Side-chain substitutions in a minibinder against a YciI family protein

The target was a YciI family protein from Parvularcula marina, possibly a single domain of it. The site comprised a helical stretch with neighbouring strands and loops, and was faced by the first and third helices of a 66-residue minibinder.

Target sequence: MKYMLLIAEDEAANPMPSGGPAFEAYMAPWAAYTQKLQEAGAMSSGAPLELSHTAKSVRVRDGGRTVQDGPYTDSKEQLGGFYIIEAGSMEEALNWAAECPGAKTGVVEVRPIPGWAE

Starting binder sequence: SRFLYFQLMFEFFSASDDRLKEAYDEVGLEYDPNSKNRSEAFNEFLKEAMKLSDEDIEELIRMMAQ

Computed backbone of the complex, before any changes:
């Protein structure tokens, strides 16, 4: 079964380094985690997102479109990326989420993906 | 931007050997398809990619995504 790992962080508390060895050290755990997922055959997909202030939210009501600047949720931790993984159970998916670098600096929401949506 | 390097990482781990070889040629590295430690290989690739402009990194991403 597939699970989405929705990774959210407090963007002010966990700034990404601008470059150099600090950025290499920042990326290394993410590369190691991604390799681990692939070696286990658990990696299906993943992508980063830009910072939450770049988001726009759209609603359509009575034929009218409205656009809200910023993320639609008013949360301290904001969505920064995701993985889609293959796991045999929710317990296995939670183990993967706990290993994610983002679980230490933020939160990883684990959401099952129905088999017919795969 | 900062998101480009994460996107580069995801494409690196998804790319075929042929796409990776092309990307390695662009950064002046020799691609080893038998490497056992792809996260370490990515870290070395990243070090070279970080010397490039954002536009060149975007081209690497497109190259690997094919």
């Amino acid at each position: 079964m597939k699970y989405m790992l929705l990774i959210a962080e407090d963007e002010a508390a966990n700034p990404m380094p601008s470059g150099g060895p600090a950025f290499e050290a920042y990326m290394a755990p993410w590369a190691a985690y991604t390799q681990k997922l692939q070696e286990a055959g658990a990696m299906s997909s993943g992508a980063p997102l830009e910072l939450s202030h770049t988001a726009k939210s759209v609603r359509v009501r009575d034929g009218g479109r409205t656009v809200q600047d910023g993320p639609y949720t008013d949360s301290k931790e904001q969505l920064g990326g995701f993985y889609i993984i293959e796991a045999g159970s929710m317990e296995e998916a939670l183990n993967w989420a706990a290993e994610c670098p983002g679980a230490k600096t933020g939160v990883v929401e684990v959401r099952p993906i129905p088999g017919w949506a795969e | 931007s900062r998101f480009l390097y994460f996107q580069l990482m995801f494409e690196f781990f998804s790319a075929s050997d042929d796409r990776l070889k092309e990307a390695y040629d662009e950064v002046g590295l020799e691609y080893d398809p038998n490497s056992k430690n792809r996260s370490e290989a990515f870290n070395e690739f990243l070090k070279e990619a970080m010397k490039l402009s954002d536009e060149d990194i975007e081209e690497l991403i497109r190259m690997m995504a094919q």

Nothing was measured in a laboratory; structures and outcomes alike were computed predictions. In each round, a script made substitutions in the incumbent, the best binder so far, and the variant was compared with it.

Round 1 combined p.Phe3Leu and p.Asn37Trp. Binder Phe3 had rested against target Pro48 and Glu50, while Asn37, in a loop, only grazed target Gln35. The variant scored far below the starting design. It could not be placed reliably on the target, so the cause remained unclear.

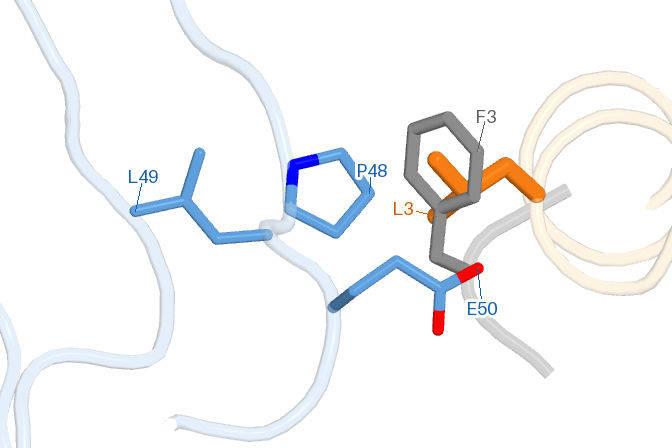
The p.Phe3Leu substitution beside target Pro48, Leu49 and Glu50, with the old side chain gray, the new one orange and target residues blue. Each close-up shows one of several predicted models, with close polar atoms joined by dashes; only those that persist from model to model count as bonds in the text.

Round 2 introduced p.Met9Val and p.Phe13Trp. Binder Met9 had lain against target Met27, Trp30 and Ala31; Phe13 covered target Ala31, Thr34, Gln35 and Gln38, with a backbone hydrogen bond to the last. A large predicted loss followed, without a dependable binding pose. Valine may have been too short, or tryptophan too bulky, for this helical surface.

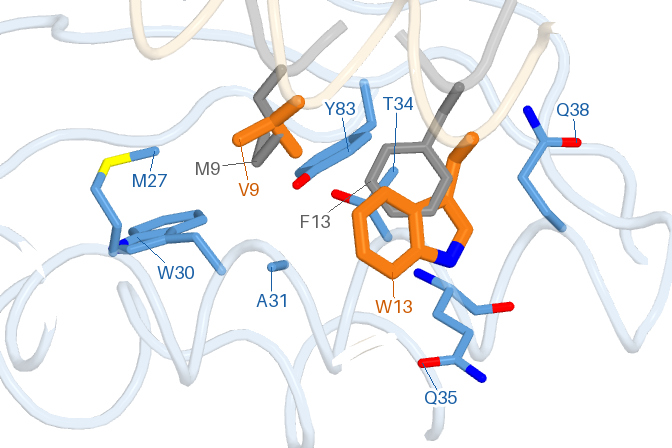
The p.Met9Val and p.Phe13Trp substitutions near target Met27, Trp30, Thr34 and Gln38.

In round 3, p.Arg2Glu altered a residue touching target Met16, and p.Phe3Arg replaced the ring beside target Pro48 and Glu50. This design came out far ahead in the prediction and became the incumbent. Binder Glu2 touched target Met16 and Phe23. Arg3 lay along target Met16, Leu49 and Glu50 and hydrogen-bonded to the backbone of Leu49 and Gly80, while binder Gln7 now met target Pro48. Arginine's reach and ability to donate hydrogen bonds plausibly suited these backbone groups better than a nonpolar side chain, although Glu2 may have shared the credit.

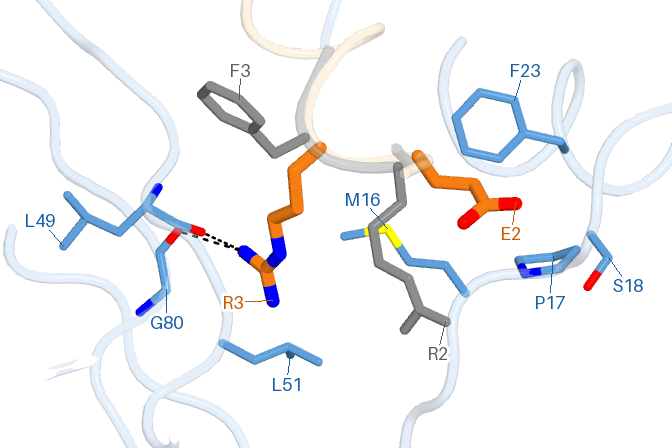
The p.Arg2Glu and p.Phe3Arg substitutions among target Met16, Phe23, Leu49 and Gly80.

Round 4 paired p.Phe6Trp with p.Phe10Tyr. Binder Phe6 had nestled among target Met16, Tyr26, Met27, Trp30 and Pro48, and Phe10 against target Met43, Gly46, Ala47, Pro48 and Tyr83. The pair scored far below the incumbent, and the modelled placement was uncertain. These largely hydrophobic surroundings may have lacked room for a larger ring or an added hydroxyl.

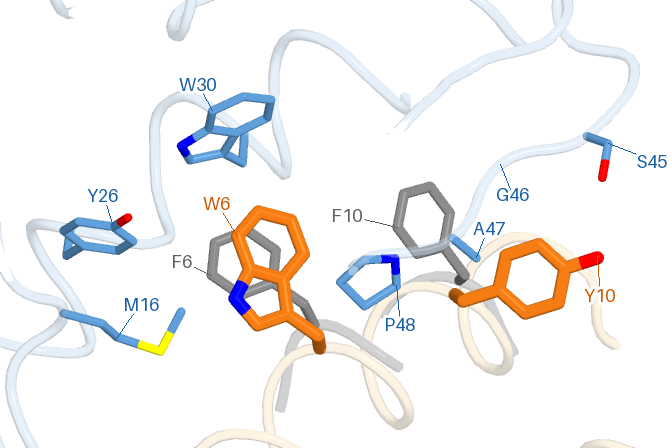
The p.Phe6Trp and p.Phe10Tyr substitutions near target Tyr26, Trp30, Gly46 and Pro48.

Round 5 made p.Ser39Ala and p.Met50Gln in the third helix. Binder Ser39 had touched target Ala31 and Gln35, hydrogen-bonding to Gln35 through both side chain and backbone; Met50 lay over target Gly19, Gly20, Phe23 and Glu24. The result was a predicted gain, and both substitutions were carried forward. Ala39 lost the side-chain bond but kept the other contacts. Gln50 hydrogen-bonded to target Glu24 and the Gly20 backbone, and binder Leu46 gained contact with target Phe23 and Glu24. An amide probably suited this polar edge, while alanine may have favored the binder's helix.

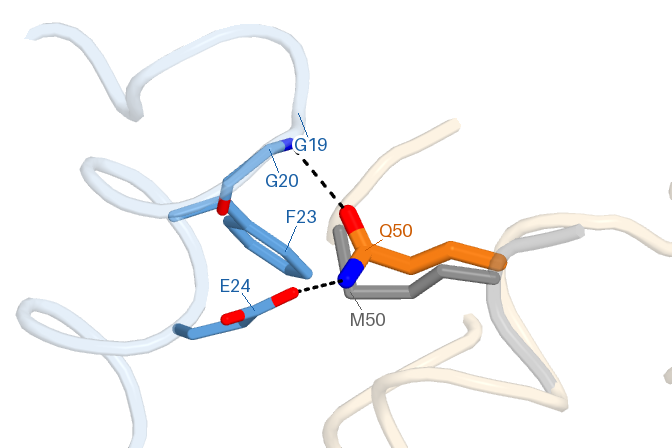
The p.Met50Gln substitution beside target Gly19, Gly20, Phe23 and Glu24.

Round 6 brought together p.Tyr5Phe, at a residue contacting target Phe23, and p.Phe13Arg, at the ring spanning target Ala31 to Gln38. The variant came out far behind, with no trustworthy predicted arrangement. A flexible, charged side chain may have been a poor replacement for that ring, though the lost tyrosine hydroxyl could also have mattered.

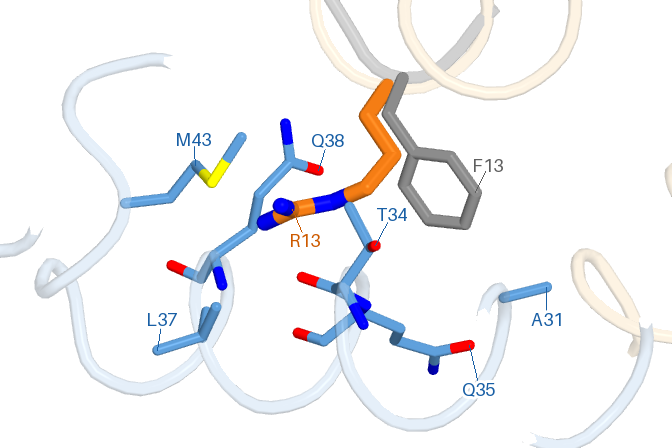
The p.Phe13Arg substitution, laid onto the earlier design's pose, near target Ala31, Thr34, Gln35 and Gln38.

In round 7, p.Ala39Tyr enlarged the residue facing target Ala31 and Gln35, and p.Gln50Ile removed the amide bonded to target Gly20 and Glu24. The predicted loss was large, and no convincing complex emerged. Tyrosine may have crowded a space that accommodated serine and alanine, and isoleucine could not supply the amide's hydrogen bonds.

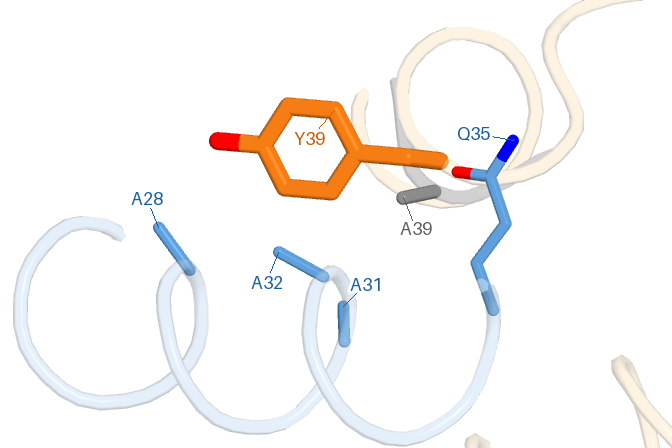
The p.Ala39Tyr substitution facing target Ala28, Ala31, Ala32 and Gln35.

Round 8 tested p.Asn43Asp and p.Lys47Arg, at residues touching target Ala28 and Glu24, respectively. The design scored below the incumbent. Binder Arg47 formed a salt bridge with target Glu24, but Asp43 scarcely reached target Ala28. Any benefit from the bridge was apparently outweighed, perhaps by weaker packing or by the new negative charge near an acidic part of the target.

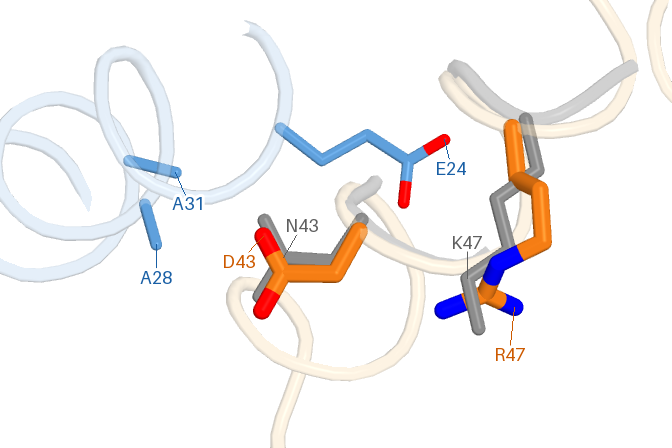
The p.Asn43Asp and p.Lys47Arg substitutions beside target Glu24, Ala28 and Ala31.

Round 9 applied p.Phe13Ile and p.Gln50Lys, replacing the ring that reached target Gln38 and the amide bonded to target Gly20 and Glu24. The prediction put this variant far behind. Binder Ile13 kept target Ala31, Thr34 and Gln35 but lost Gln38, and Lys50 made no lasting contact. Binder Ser1 and Arg3 also lost hydrogen bonds to target Glu50 and Gly80, respectively, suggesting that the interface had loosened beyond the substituted positions.

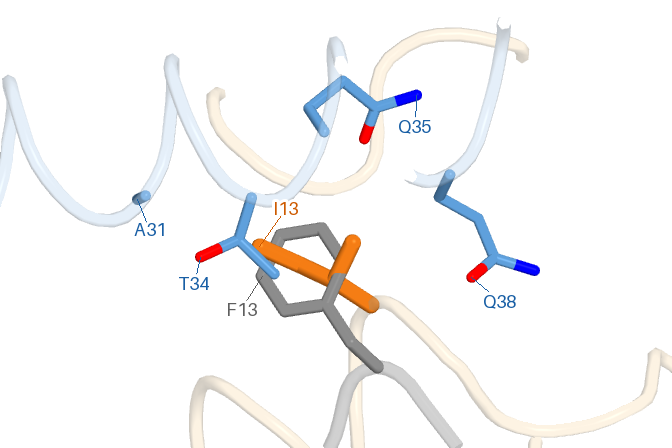
The p.Phe13Ile substitution against target Ala31, Thr34, Gln35 and Gln38.

Round 10 combined p.Met9Ser, at the residue against target Met27, Trp30 and Ala31, with p.Phe10Ile, at the ring extending from target Met43 to Pro48 and Tyr83. A large loss was predicted. Binder Ser9 merely brushed target Met27 and Thr34, and Ile10 no longer reached target Pro48 or Tyr83. Together, the smaller side chains probably left the hydrophobic centre underfilled.

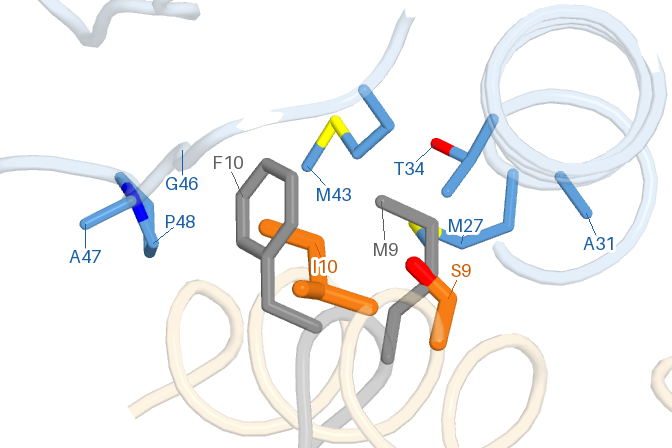
The p.Met9Ser and p.Phe10Ile substitutions near target Met27, Thr34, Met43 and Pro48.

In round 11, p.Asn37Gln lengthened the loop residue that grazed target Gln35, and p.Gln50Met restored methionine in place of the amide bonded to target Gly20 and Glu24. The design scored far below the incumbent and had no reliable pose. Because earlier designs had tolerated Met50, suspicion also fell on the loss of Asn37, which may have shaped the binder's loop.

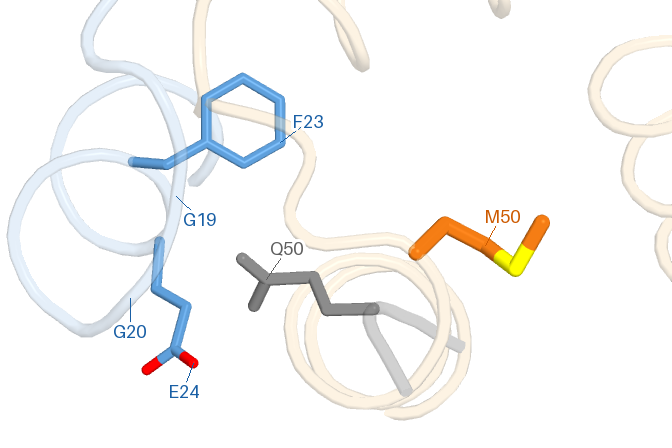
The p.Gln50Met substitution, laid onto the earlier design's pose, beside target Gly20, Phe23 and Glu24.

Round 12 introduced p.Phe6Leu and p.Phe10Val, at the rings on either side of target Pro48. This pair came out behind in the prediction. Binder Leu6 retained target Met16, Met27 and Pro48 but lost Tyr26 and Trp30, and Val10 touched only target Gly46. Reduced packing was the likely cause. That the loss was milder than in round 10, despite an even smaller residue at position 10, suggested that replacing Met9 had been costly there.

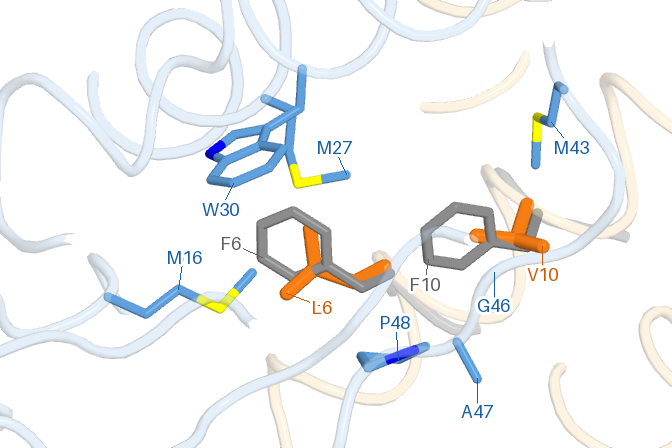
The p.Phe6Leu and p.Phe10Val substitutions among target Met16, Met27, Trp30, Gly46 and Pro48.

Round 13 paired p.Ser1Lys with p.Leu46Tyr. Binder Ser1 had hydrogen-bonded to target Glu50, and Leu46 had sat against target Phe23, Glu24 and Met27. The outcome was a large predicted loss, with the binder's position unresolved. Tyrosine may have been too large for leucine's place, and lysine may not have reproduced serine's short-range bond.

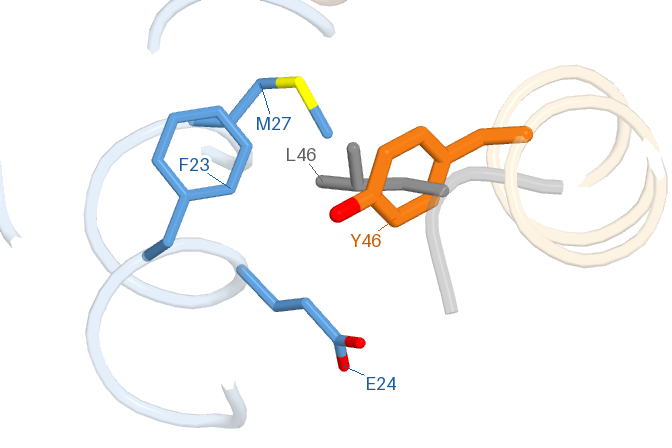
The p.Leu46Tyr substitution beside target Phe23, Glu24 and Met27.

Round 14 made p.Tyr5Ile, opposite target Phe23, and p.Met9Val, opposite target Met27, Trp30 and Ala31. The variant scored far below the incumbent. Binder Ile5 still touched target Phe23, whereas Val9 met target Met27 and Thr34 but lost Trp30 and Ala31. Hydrogen bonds from binder Ser1 and Phe13 also disappeared. Valine probably lacked methionine's reach, and two beta-branched residues may have destabilized the first helix.

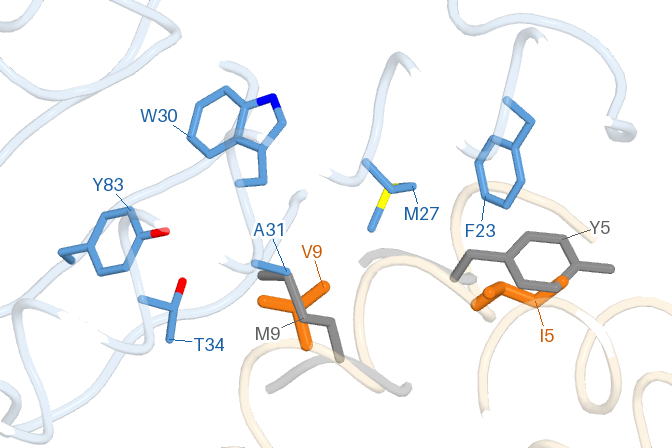
The p.Tyr5Ile and p.Met9Val substitutions near target Phe23, Met27, Trp30 and Thr34.

In round 15, p.Phe6Ile replaced the ring adjoining target Tyr26 and Trp30, and p.Gln7Leu altered a residue resting on target Pro48. A predicted loss resulted. Leu7 kept its contact, but Ile6, like Leu6 before it, missed both target aromatic residues. The repetition suggested that hydrophobicity alone could not replace phenylalanine's shape.

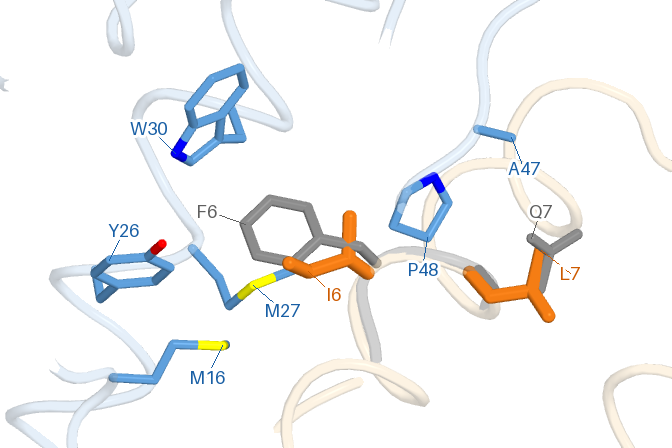
The p.Phe6Ile and p.Gln7Leu substitutions near target Tyr26, Met27, Trp30 and Pro48.

Round 16 tested p.Arg38Val and p.Lys47Leu. Binder Arg38 had made a backbone hydrogen bond to target Gln35, and Lys47 had lain against target Glu24. The design came out behind the incumbent. Val38 lost that bond, and binder Arg3 lost its bond to target Gly80. Leu47 still touched target Glu24, but removing two positive charges may have been unfavorable beside this acidic helix.

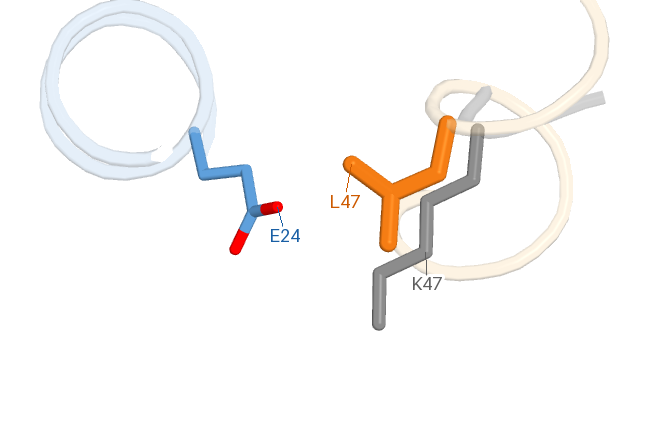
The p.Lys47Leu substitution beside target Glu24.

Round 17 joined p.Ser1Val, at the residue bonded to target Glu50, with p.Glu40Ala, at one only skimming target Gln35. It scored below the incumbent. Ala40 remained peripheral, Val1 had no persistent contact, and binder Arg3 lost its bond to target Gly80. Serine's hydroxyl may therefore have helped hold the amino terminus in place.

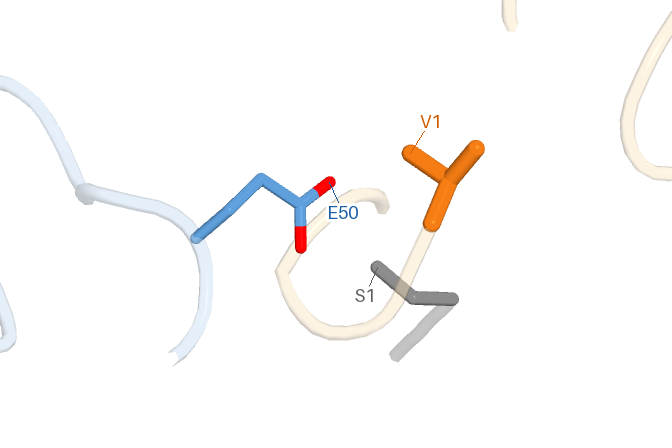
The p.Ser1Val substitution beside target Glu50.

Round 18 combined p.Tyr5Leu, facing target Phe23, with p.Phe13Tyr, facing target Ala31, Thr34, Gln35 and Gln38. The prediction placed it far behind. Binder Leu5 still touched target Phe23, and Tyr13 added a hydrogen bond to the target Ala31 backbone, yet Ser1 and Arg3 lost their bonds to target Glu50 and Gly80. The local contacts did not explain so large a loss.

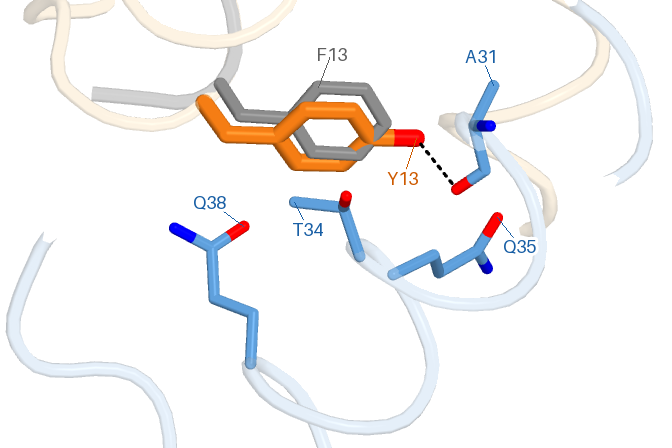
The p.Phe13Tyr substitution against target Ala31, Thr34, Gln35 and Gln38.

The best design overall was that of round 5, carrying p.Arg2Glu, p.Phe3Arg, p.Ser39Ala and p.Met50Gln. It scored far above the starting design, and its interface was predicted with confidence.

Final binder sequence: SERLYFQLMFEFFSASDDRLKEAYDEVGLEYDPNSKNRAEAFNEFLKEAQKLSDEDIEELIRMMAQ

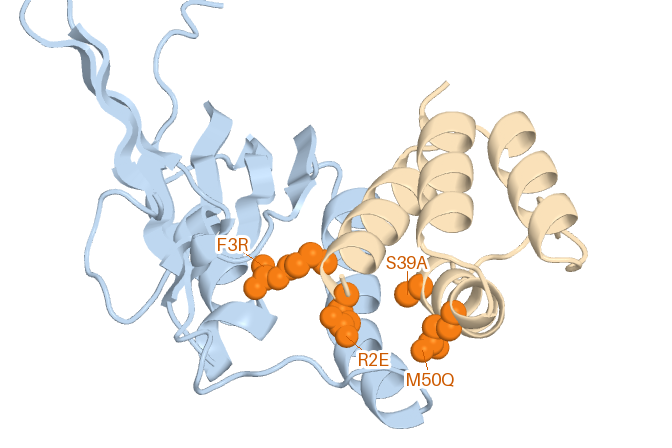
The final complex, with the target pale blue, the binder pale orange and side chains differing from the start shown as orange spheres.

Because substitutions came in pairs, individual preferences remained inferences. The predictions favored a hydrophobic centre of binder Phe6, Met9, Phe10 and Phe13, covering target Tyr26, Met27, Trp30, Pro48 and Tyr83 and extending to Gln38, flanked by binder Tyr5 and Leu46 against target Phe23. At the edges they favored hydrogen-bonding side chains: binder Ser1 for target Glu50, Arg3 (accompanied by Glu2) for the target backbone at Leu49 and Gly80, and Gln50 for target Gly20 and Glu24. They also favored a small residue at binder position 39 and retention of Asn37, Arg38, Asn43 and Lys47. Changes to avoid, on this computed evidence, were shrinking or enlarging the central side chains, adding bulk at positions 39 and 46, and making the polar edges hydrophobic.